Binding of a nanobody to a DUF6950 domain-containing protein from Novosphingobium

The binder covers a largely nonpolar surface near the start of the target chain. It includes the loop residue M1, the helix residues D5, Y6, L8, T9 and N11, and the loop residues A12 and K13. A32, on another helix, and the stretch around D132 and H133 complete the patch. D5 supplies a negative charge and K13 a positive one.

Target sequence, which may be one domain of the protein: MTLGDYLLTLNAKRREPGVHDCVTLPADWTVALGLPDPMAAWRGTYDTEEGALEIIEQAGSLESLFAAGYASIGIEERYDEPREGDVAVLRVGEQEAGSIYTGRRWVFVGERGIGFSSVDQDCIVTVWAVGDHG

The binder is a nanobody, numbered sequentially along the chain shown rather than by an antibody scheme.

Starting binder sequence: EVQLVESGGGLVQAGESLRLSCAASGSSRIFKFYGWYRQPPGKQREGVAAILGDLGPGYAESVKGRFAISKANAKNTVYLQMNSLRPEDTAVYYCKVASGRDSYWGQGTQVTVSS

In silico complex, binder last:
């Protein structure tokens, strides 16, 4: 199963907290590869923007939420060049977003659905080597 | 070995409907991913519609609102309902199934839409 296959299943879907958002996008990709759910502890515990923010605040940050999730399933951080299918937390301004690397651009969930962006290297907070499992 | 057989293709006029099916044989395995792809004449294969597990289906923008993907797990079969067909929908249609790193393609079925 390729990243392109996964993204086709999300095409034309709008953002919906707890179903299609910056946390579920990388988590569902991870599960699609046959790995355990990195967000199992939080899956189904929120369905609003406010609920999502509460979970992030309890973890300290979105990066901390992802770090705990991927550590719980044994996925290591990557410190060299990102690879296709890797998951990351990006920071643009003061906001963090969960994303997936395509090999050229980063996939994220905006208000109107999935989007793609090239980002400067200093926007990349942490990368997890999920792509090695694809 | 898993084999995929597409059926339901053919020649139709613009505005008409077709229903494609793709049956997986050679395994009782239920796949997480079911998808339809198409290759228009002289172009690269492109994604049309797909289902992942229990998540709702996704569609290419060009077919959204006209095509509907569905699956029957008991028959290990995926379907593509194609309504309001246009000449630009002319292509060989392929089904794909996948779970994790395993993936399988069908051999394709021709759909031709005349104006």
């Amino acid at each position: 199963m390729t990243l392109g296959d996964y993204l086709l299943t999300l095409n034309a879907k709008r953002r919906e907290p707890g179903v299609h958002d910056c946390v579920t996008l990388p988590a569902d990709w991870t599960v699609a590869l046959g790995l355990p759910d990195p967000m199992a502890a939080w899956r189904g515990t929120y369905d609003t923007e406010e609920g999502a923010l509460e979970i992030i605040e309890q973890a300290g940050s979105l990066e901390s939420l992802f770090a705990a999730g991927y550590a719980s399933i044994g996925i290591e951080e990557r410190y060299d060049e990102p690879r296709e299918g890797d998951v990351a937390v990006l920071r643009v301004g003061e906001q963090e977003a969960g994303s997936i690397y395509t090999g050229r651009r980063w996939v994220f969930v905006g208000e109107r659905g999935i989007g793609f962006s090239s980002v400067d290297q200093d926007c990349i907070v942490t990368v997890w080597a999920v792509g090695d499992h694809g | 070995e898993v084999q995929l057989v597409e059926s339901g293709g053919g020649l139709v006029q613009a505005g008409e409907s077709l229903r494609l099916s793709c049956a997986a044989s050679g395994s009782s395995r239920i796949f997480k991913f079911y998808g339809w792809y198409r290759q228009p004449p002289g172009k690269q294969r492109e994604g049309v519609a797909a289902i992942l597990g229990d998540l709702g289906p996704g569609y290419a923008e060009s077919v959204k609102g006209r095509f509907a993907i569905s699956k029957a797990n008991a028959k290990n079969t995926v379907y593509l309902q194609m309504n309001s067909l246009r000449p630009e929908d002319t292509a060989v249609y392929y089904c794909k199934v996948a779970s994790g790193r395993d993936s399988y393609w069908g051999q394709g079925t021709q759909v031709t839409v005349s104006s």

In the starting design, binder F33 (CDR1) packs against target M1, D5 and T9, and L52 (CDR2) against M1, Y6, T9 and A32. A50 (CDR2) lies on L8 and T9. In CDR3, K96 forms a salt bridge with D5, A98 rests on M1, G100 shares a backbone-to-backbone hydrogen bond with M1, and the R101 side chain bonds to the backbone of D132 and H133.

All structures and reported effects are computed, resting on a structure prediction model's scoring of the interface, not on measurement. Each mutant carries one or more changes to the incumbent, the best design so far, and replaces it only if predicted to bind better.

1. Here G58->D is examined. Predicted binding to the target is strongly diminished by it, and the starting design remains the incumbent. G58, in CDR2, lies lightly against target L8, T9 and N11. The model cannot place the D58 mutant with confidence, so its new contacts are unknown. A likely reason is that glycine has no side chain, and this close spot has little room for one, here a charged one.

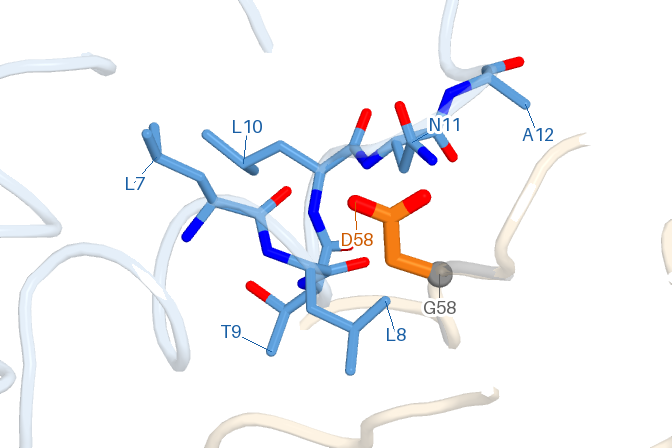
Close-up of G58->D laid onto the earlier design's pose, with the old side chain in gray, the new one in orange and target residues, including L8, T9 and N11, in blue. Only one of the repeated predictions is pictured each time, with dashes for its possible hydrogen bonds; the discussion ignores those that don't recur across predictions.

2. Basically, A50->I, G58->L and Y59->I together push predicted binding sharply downward, and the incumbent stands. All three are in CDR2. A50 packs against target L8 and T9, G58 lies lightly beside the same helix, and the backbone of Y59 hydrogen-bonds to N11. No trustworthy placement emerges for the mutant. The larger side chains at 50 and 58 may crowd the helix, but the three changes are not separated.

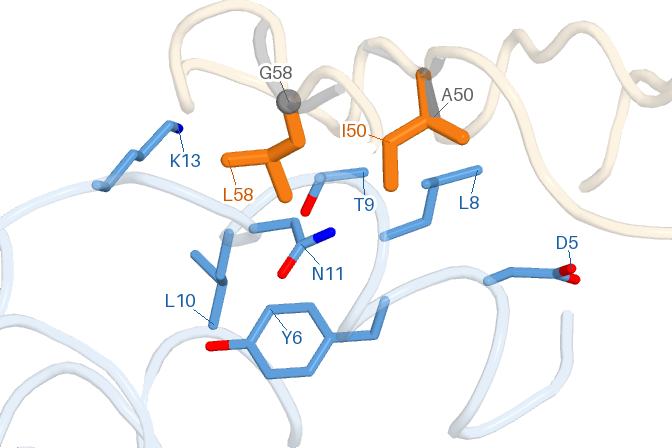
Close-up of G58->L and A50->I laid onto the earlier design's pose, with target residues including L8, T9 and N11.

3. It would seem that G56->Y leaves affinity for the target higher, as far as the model can predict. The mutant becomes the incumbent. G56, in CDR2, makes a backbone hydrogen bond to target K13. Y56 keeps that bond and also lays its side chain against K13. The probable benefit is the added contact from a large aromatic side chain where glycine offers none.

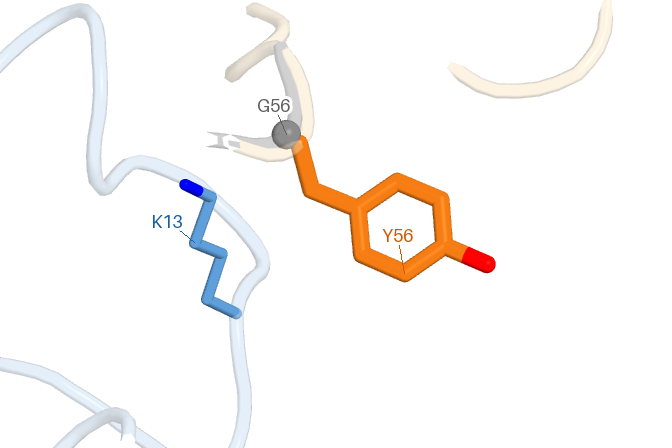
Close-up of G56->Y, with target residue K13.

4. Flagging A50->L, Y56->S and A98->S — predicted to be much looser than the incumbent, which keeps Y56. Before the changes, A50 packs on target L8 and T9, Y56 covers K13, and A98, in CDR3, sits on M1. The model offers no reliable pose for the mutant. Serine is smaller than tyrosine and more polar than alanine, so lost nonpolar contact may contribute, as may the extra bulk at 50. The share of each change is unknown.

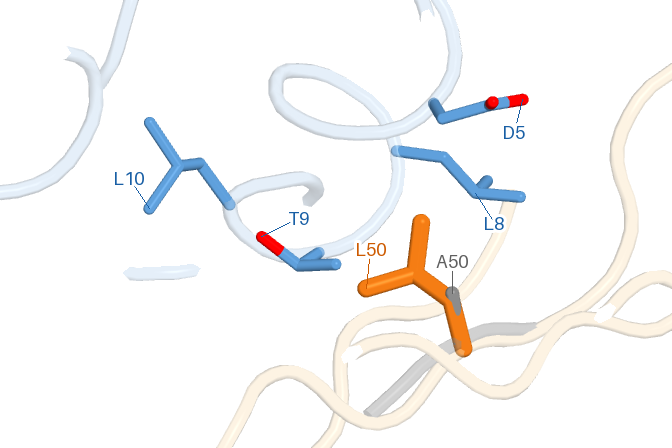
Close-up of A50->L laid onto the earlier design's pose, with target residues including L8 and T9.

5. Here L52->I, L55->F and R101->H are examined. Predicted binding to the target is greatly diminished by them together, and the incumbent is retained. L52 is a broad CDR2 contact, reaching target M1, Y6, T9 and A32. L55 only grazes K13 and D28, while the R101 side chain hydrogen-bonds to the backbone of D132. The replacement contacts cannot be read with confidence. Histidine is smaller than arginine and may reach less far, but the trio does not show which change matters most.

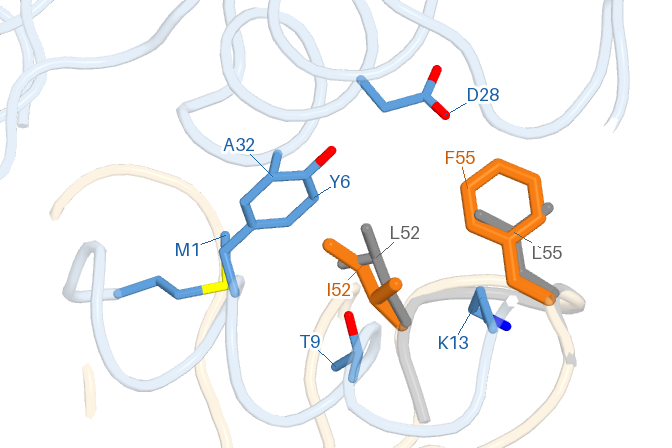
Close-up of L52->I and L55->F, with target residues including M1, Y6, T9, K13 and D28.

6. Basically, D102->N pushes predicted binding downward, and the incumbent is unchanged. D102, in CDR3, makes only slight contact with target M1; N102 has no lasting contact with the target. The change removes a negative charge while keeping a polar side chain of similar size. So small a contact does not fully explain the predicted loss.

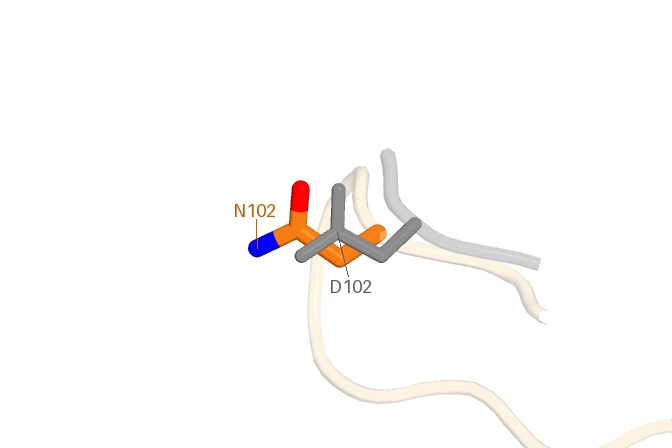
Close-up of D102->N, with no target residue close enough to be drawn.

7. It would seem that Y56->F, G100->N and R101->N together leave predicted affinity for the target far lower. The incumbent is kept. Y56 makes its backbone bond to target K13 and covers it, G100 exchanges a backbone hydrogen bond with M1, and R101 reaches the backbone of D132. The mutant's pose is too uncertain to show what replaces these contacts. Asparagine at 101 is shorter than arginine and uncharged, a plausible handicap, though not one isolated here.

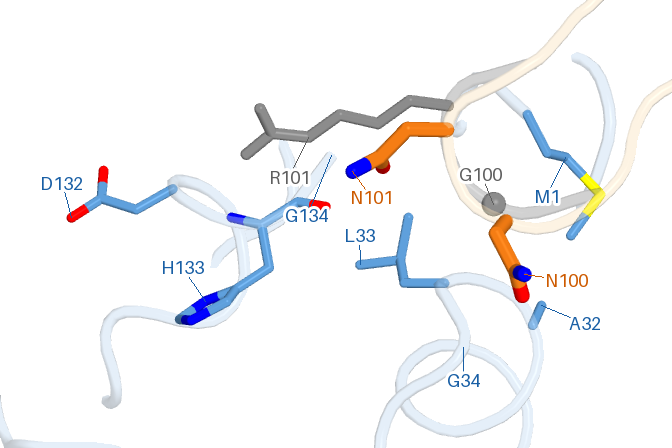
Close-up of G100->N and R101->N, with target residues including M1, D132 and H133.

8. Flagging L55->I — predicted to be looser than the incumbent, which keeps L55. The original leucine skims target K13 and D28, whereas I55 skims only K13. Other CDR2 contacts disappear too: A50 no longer packs on T9, the Y56 backbone bond to K13 is gone, and so is the backbone pairing of G58 with T9. Leucine and isoleucine are equally nonpolar and the same size, so the difference may lie in side-chain shape.

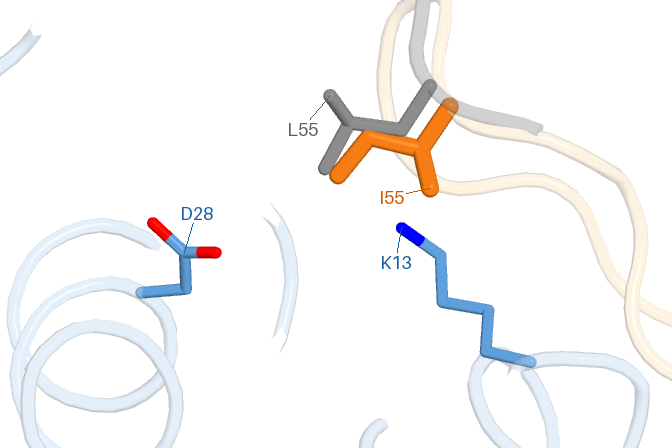
Close-up of L55->I, with target residues K13 and D28.

9. Here F33->I and L55->F are examined. Predicted binding to the target is severely diminished by the pair, and neither is carried forward. F33, in CDR1, packs against target M1, D5 and T9; L55 has only its light contact with K13 and D28. The model does not settle on a pose for the mutant. Losing the aromatic ring at 33 could cost contact area, but the change at 55 may contribute as well.

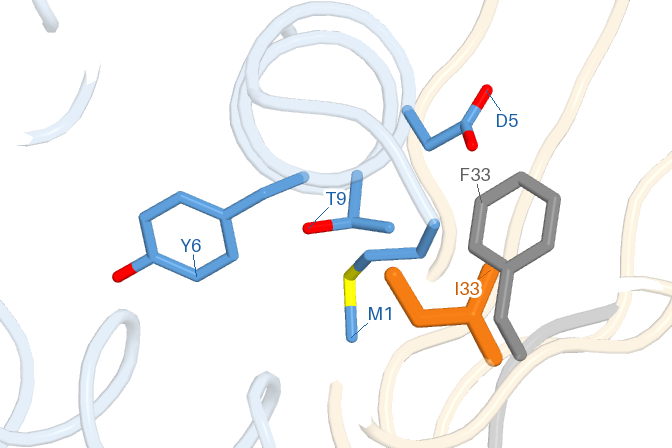
Close-up of F33->I, with target residues M1, D5, Y6 and T9.

10. Basically, G58->K pushes predicted binding steeply downward, and G58 stays in the incumbent. In this incumbent, G58 and target T9 are joined by a backbone-to-backbone hydrogen bond. With K58, the binding arrangement becomes too uncertain to interpret. As the only change here, the long lysine side chain probably does not fit where glycine lies close to the helix.

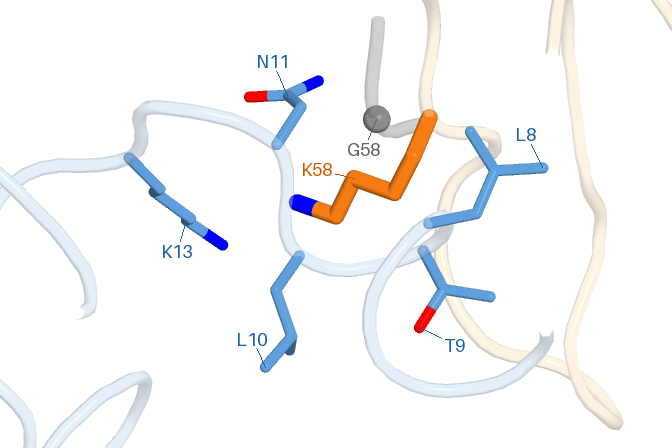
Close-up of G58->K, with target residues including L8, T9, N11 and K13.

11. It would seem that L55->W and Y59->L together leave predicted affinity for the target much lower, so the incumbent remains. L55 lightly meets target K13 and D28, and Y59 pairs with N11 through backbone atoms on both sides. The model commits to no pose for this mutant. Tryptophan is much bulkier than leucine and may not suit the spot, but the effect of losing tyrosine at 59 cannot be separated from it.

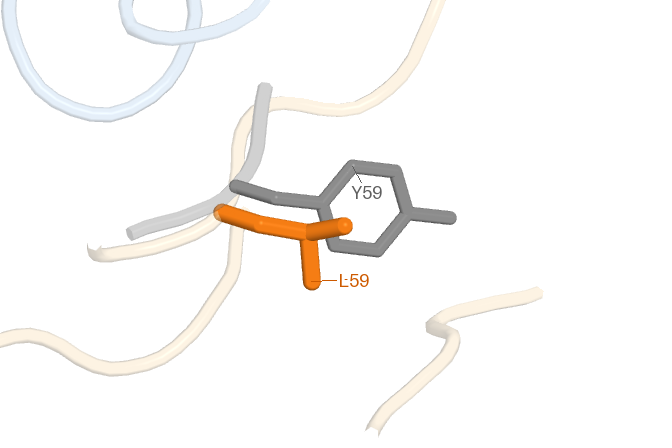
Close-up of Y59->L, with no target residue close enough to be drawn.

12. Flagging L55->I, Y56->G and S103->D — predicted to be tighter than the incumbent, and all three are carried forward. I55 now packs on target L10 and D28, while G56 gives up the K13 contacts and only brushes T9. D103, in CDR3, gains a side-chain hydrogen bond to the backbone of M1, despite lying near the like-charged D5. Some packing by Y37 and A50 is lost, as is the G58 backbone bond to T9. The new contacts at 55 and 103 may outweigh these losses, but no single change earns the credit.

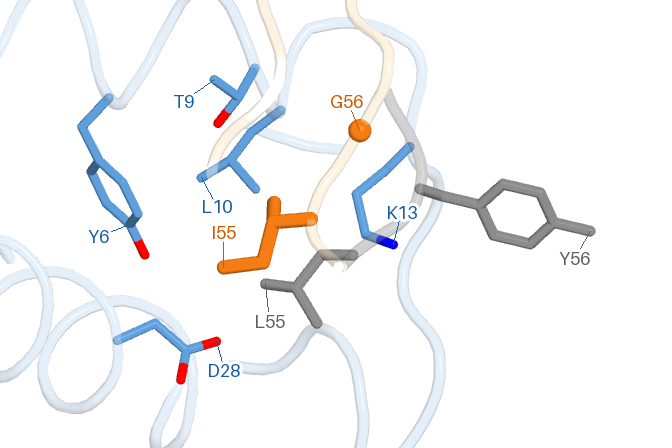
Close-up of L55->I and Y56->G, with target residues including T9, L10, K13 and D28.

13. Here A50->L, L52->F and G100->P are examined. Predicted binding to the target is heavily diminished by the set, and the incumbent holds. A50 packs on target L8, L52 spans M1, Y6, T9 and A32, and G100 shares its backbone bond with M1. The mutant has no dependable pose. Each replacement is larger than the original, so crowding is a reasonable suspicion, without showing where it would matter most.

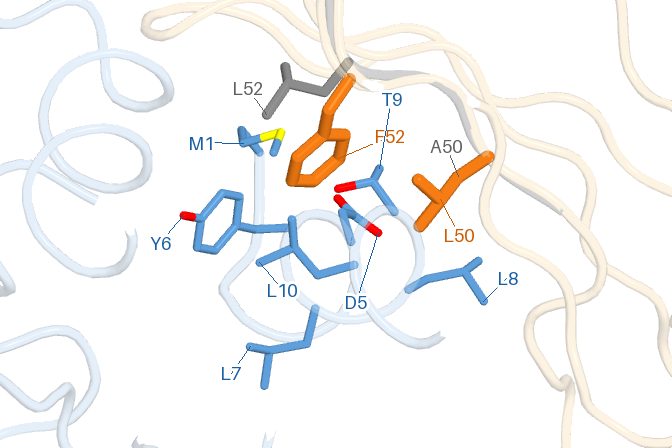
Close-up of L52->F and A50->L laid onto the earlier design's pose, with target residues including M1, Y6, L8 and T9.

14. Basically, I51->T, L52->W and D103->Q together push predicted binding far downward, and none is kept. I51 lightly meets target T9, L52 is the broad nonpolar contact, and D103 hydrogen-bonds to the M1 backbone. How the mutant would sit is unclear. Tryptophan may be too large for the leucine site, but the other two changes could also matter.

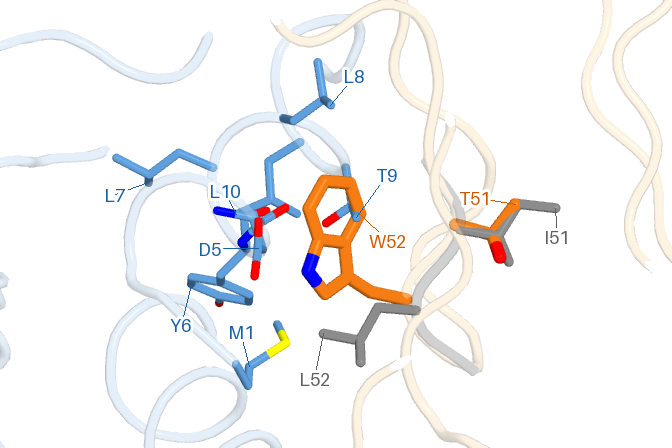
Close-up of L52->W and I51->T laid onto the earlier design's pose, with target residues including M1, Y6, L8 and T9.

15. It would seem that F33->Y leaves predicted affinity for the target lower, and the incumbent keeps F33. Y33 still packs on target M1, D5 and T9, so the loss is not at its own contacts. Instead, L52 no longer packs on A32, nor K96 on D5. The added hydroxyl makes the side chain more polar, which may suit this spot less well.

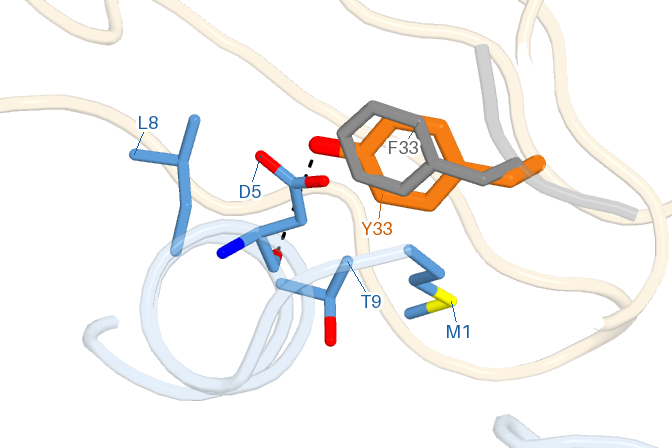
Close-up of F33->Y, with target residues M1, D5, L8 and T9.

16. Flagging F33->D, P57->V and G58->M — predicted to be far looser than the incumbent, which is unchanged. F33 has its packing on target M1, D5 and T9, P57 touches T9 lightly, and G58 lies beside L8, T9 and N11. The modelled placement is too doubtful to yield new contacts. Aspartate would put a negative charge near D5 in place of an aromatic ring, a likely penalty, though the CDR2 changes may add to it.

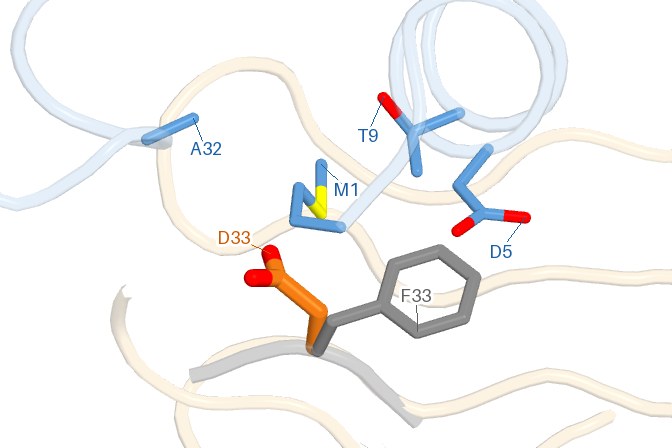
Close-up of F33->D laid onto the earlier design's pose, with target residues M1, D5, T9 and A32.

17. Here F33->L is examined. Predicted binding to the target is diminished by it, and F33 remains in the incumbent. L33 still packs on target M1 and D5 but loses T9. Y37 gains packing on L8, while I55 loses its packing on L10. Leucine is nonpolar but smaller than phenylalanine and lacks its ring, which probably accounts for the reduced reach.

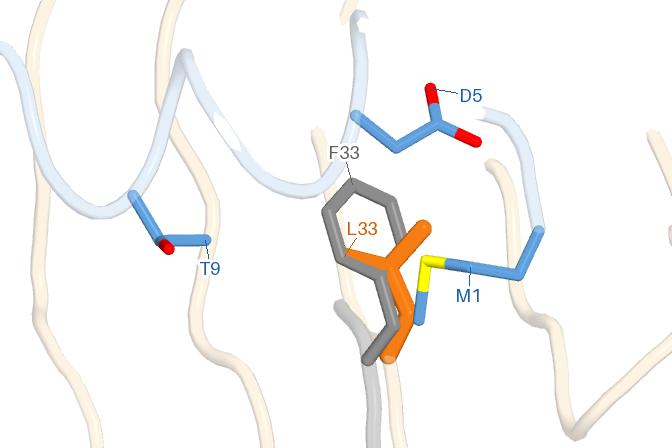
Close-up of F33->L, with target residues M1, D5 and T9.

18. Basically, D54->N and D102->T together push predicted binding upward, and the mutant becomes the incumbent. Residue 54, in CDR2, has no lasting target contact before or after, and T102 only brushes target M1. The main gain is at the unchanged R101, which now packs on W29 and L33 and forms a salt bridge with E84. That pairing of opposite charges plausibly helps, but the contacts do not show how the two changes bring it about.

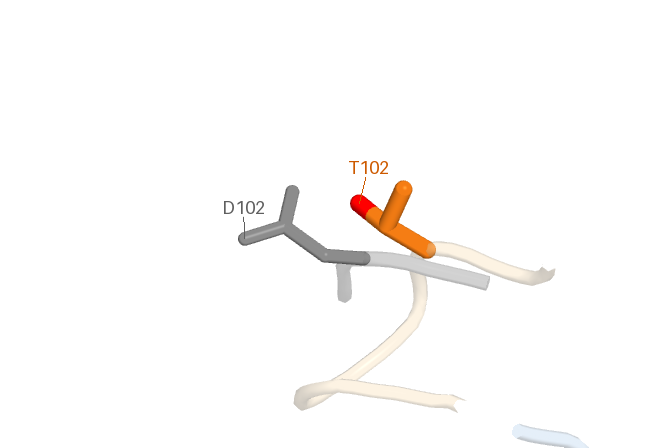
Close-up of D102->T, with no target residue close enough to be drawn.

The last mutant is the best design overall, predicted to bind far better than the start. It differs from the start by D54->N, L55->I, D102->T and S103->D, with glycine again at 56.

Final binder sequence: EVQLVESGGGLVQAGESLRLSCAASGSSRIFKFYGWYRQPPGKQREGVAAILGNIGPGYAESVKGRFAISKANAKNTVYLQMNSLRPEDTAVYYCKVASGRTDYWGQGTQVTVSS

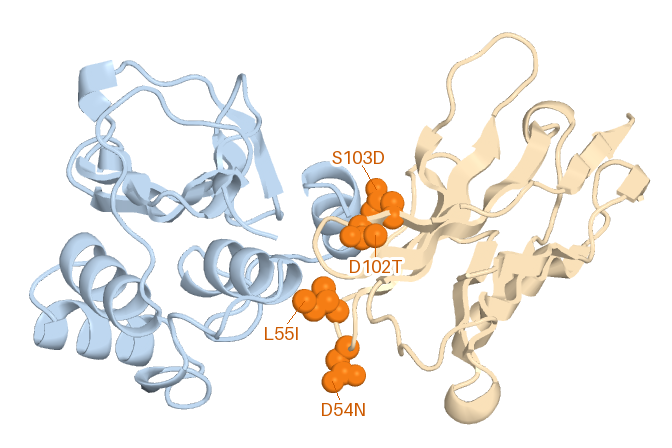
The whole final complex, with the target in pale blue, the binder in pale orange and the side chains that differ from the start as orange spheres.

What this target wants from a binder

The predictions favor a nonpolar core facing M1 and the D5 to N11 helix. Position 33 should be phenylalanine: tyrosine and leucine each lower predicted binding alone, and isoleucine and aspartate appear only in mutants that fare much worse. Leucine at 52 and small alanine at 50 are the prudent choices, although their replacements were tried only in combination.

Glycine at 58 has the clearest support. Aspartate and lysine are each strongly unfavorable there alone, and leucine and methionine occur only in poor combinations. A side chain at this position is best avoided.

Charge and hydrogen bonding serve the edges. K96 pairs with D5, while R101 can reach E84, W29 and L33 as well as the backbone near the end of the target chain. Both are worth keeping, though K96 was never varied and R101 only alongside other changes. D103 offers a bond to the M1 backbone, but its value is likewise not isolated.

Other positions depend on their surroundings. Isoleucine at 55 is unfavorable alone beside Y56, yet belongs to a better design with G56 and D103. Tyrosine at 56 helps the starting design, yet glycine is present in the best one. At 102, asparagine alone is unfavorable, while threonine appears in an improved pair. These positions are best judged together with their neighbors.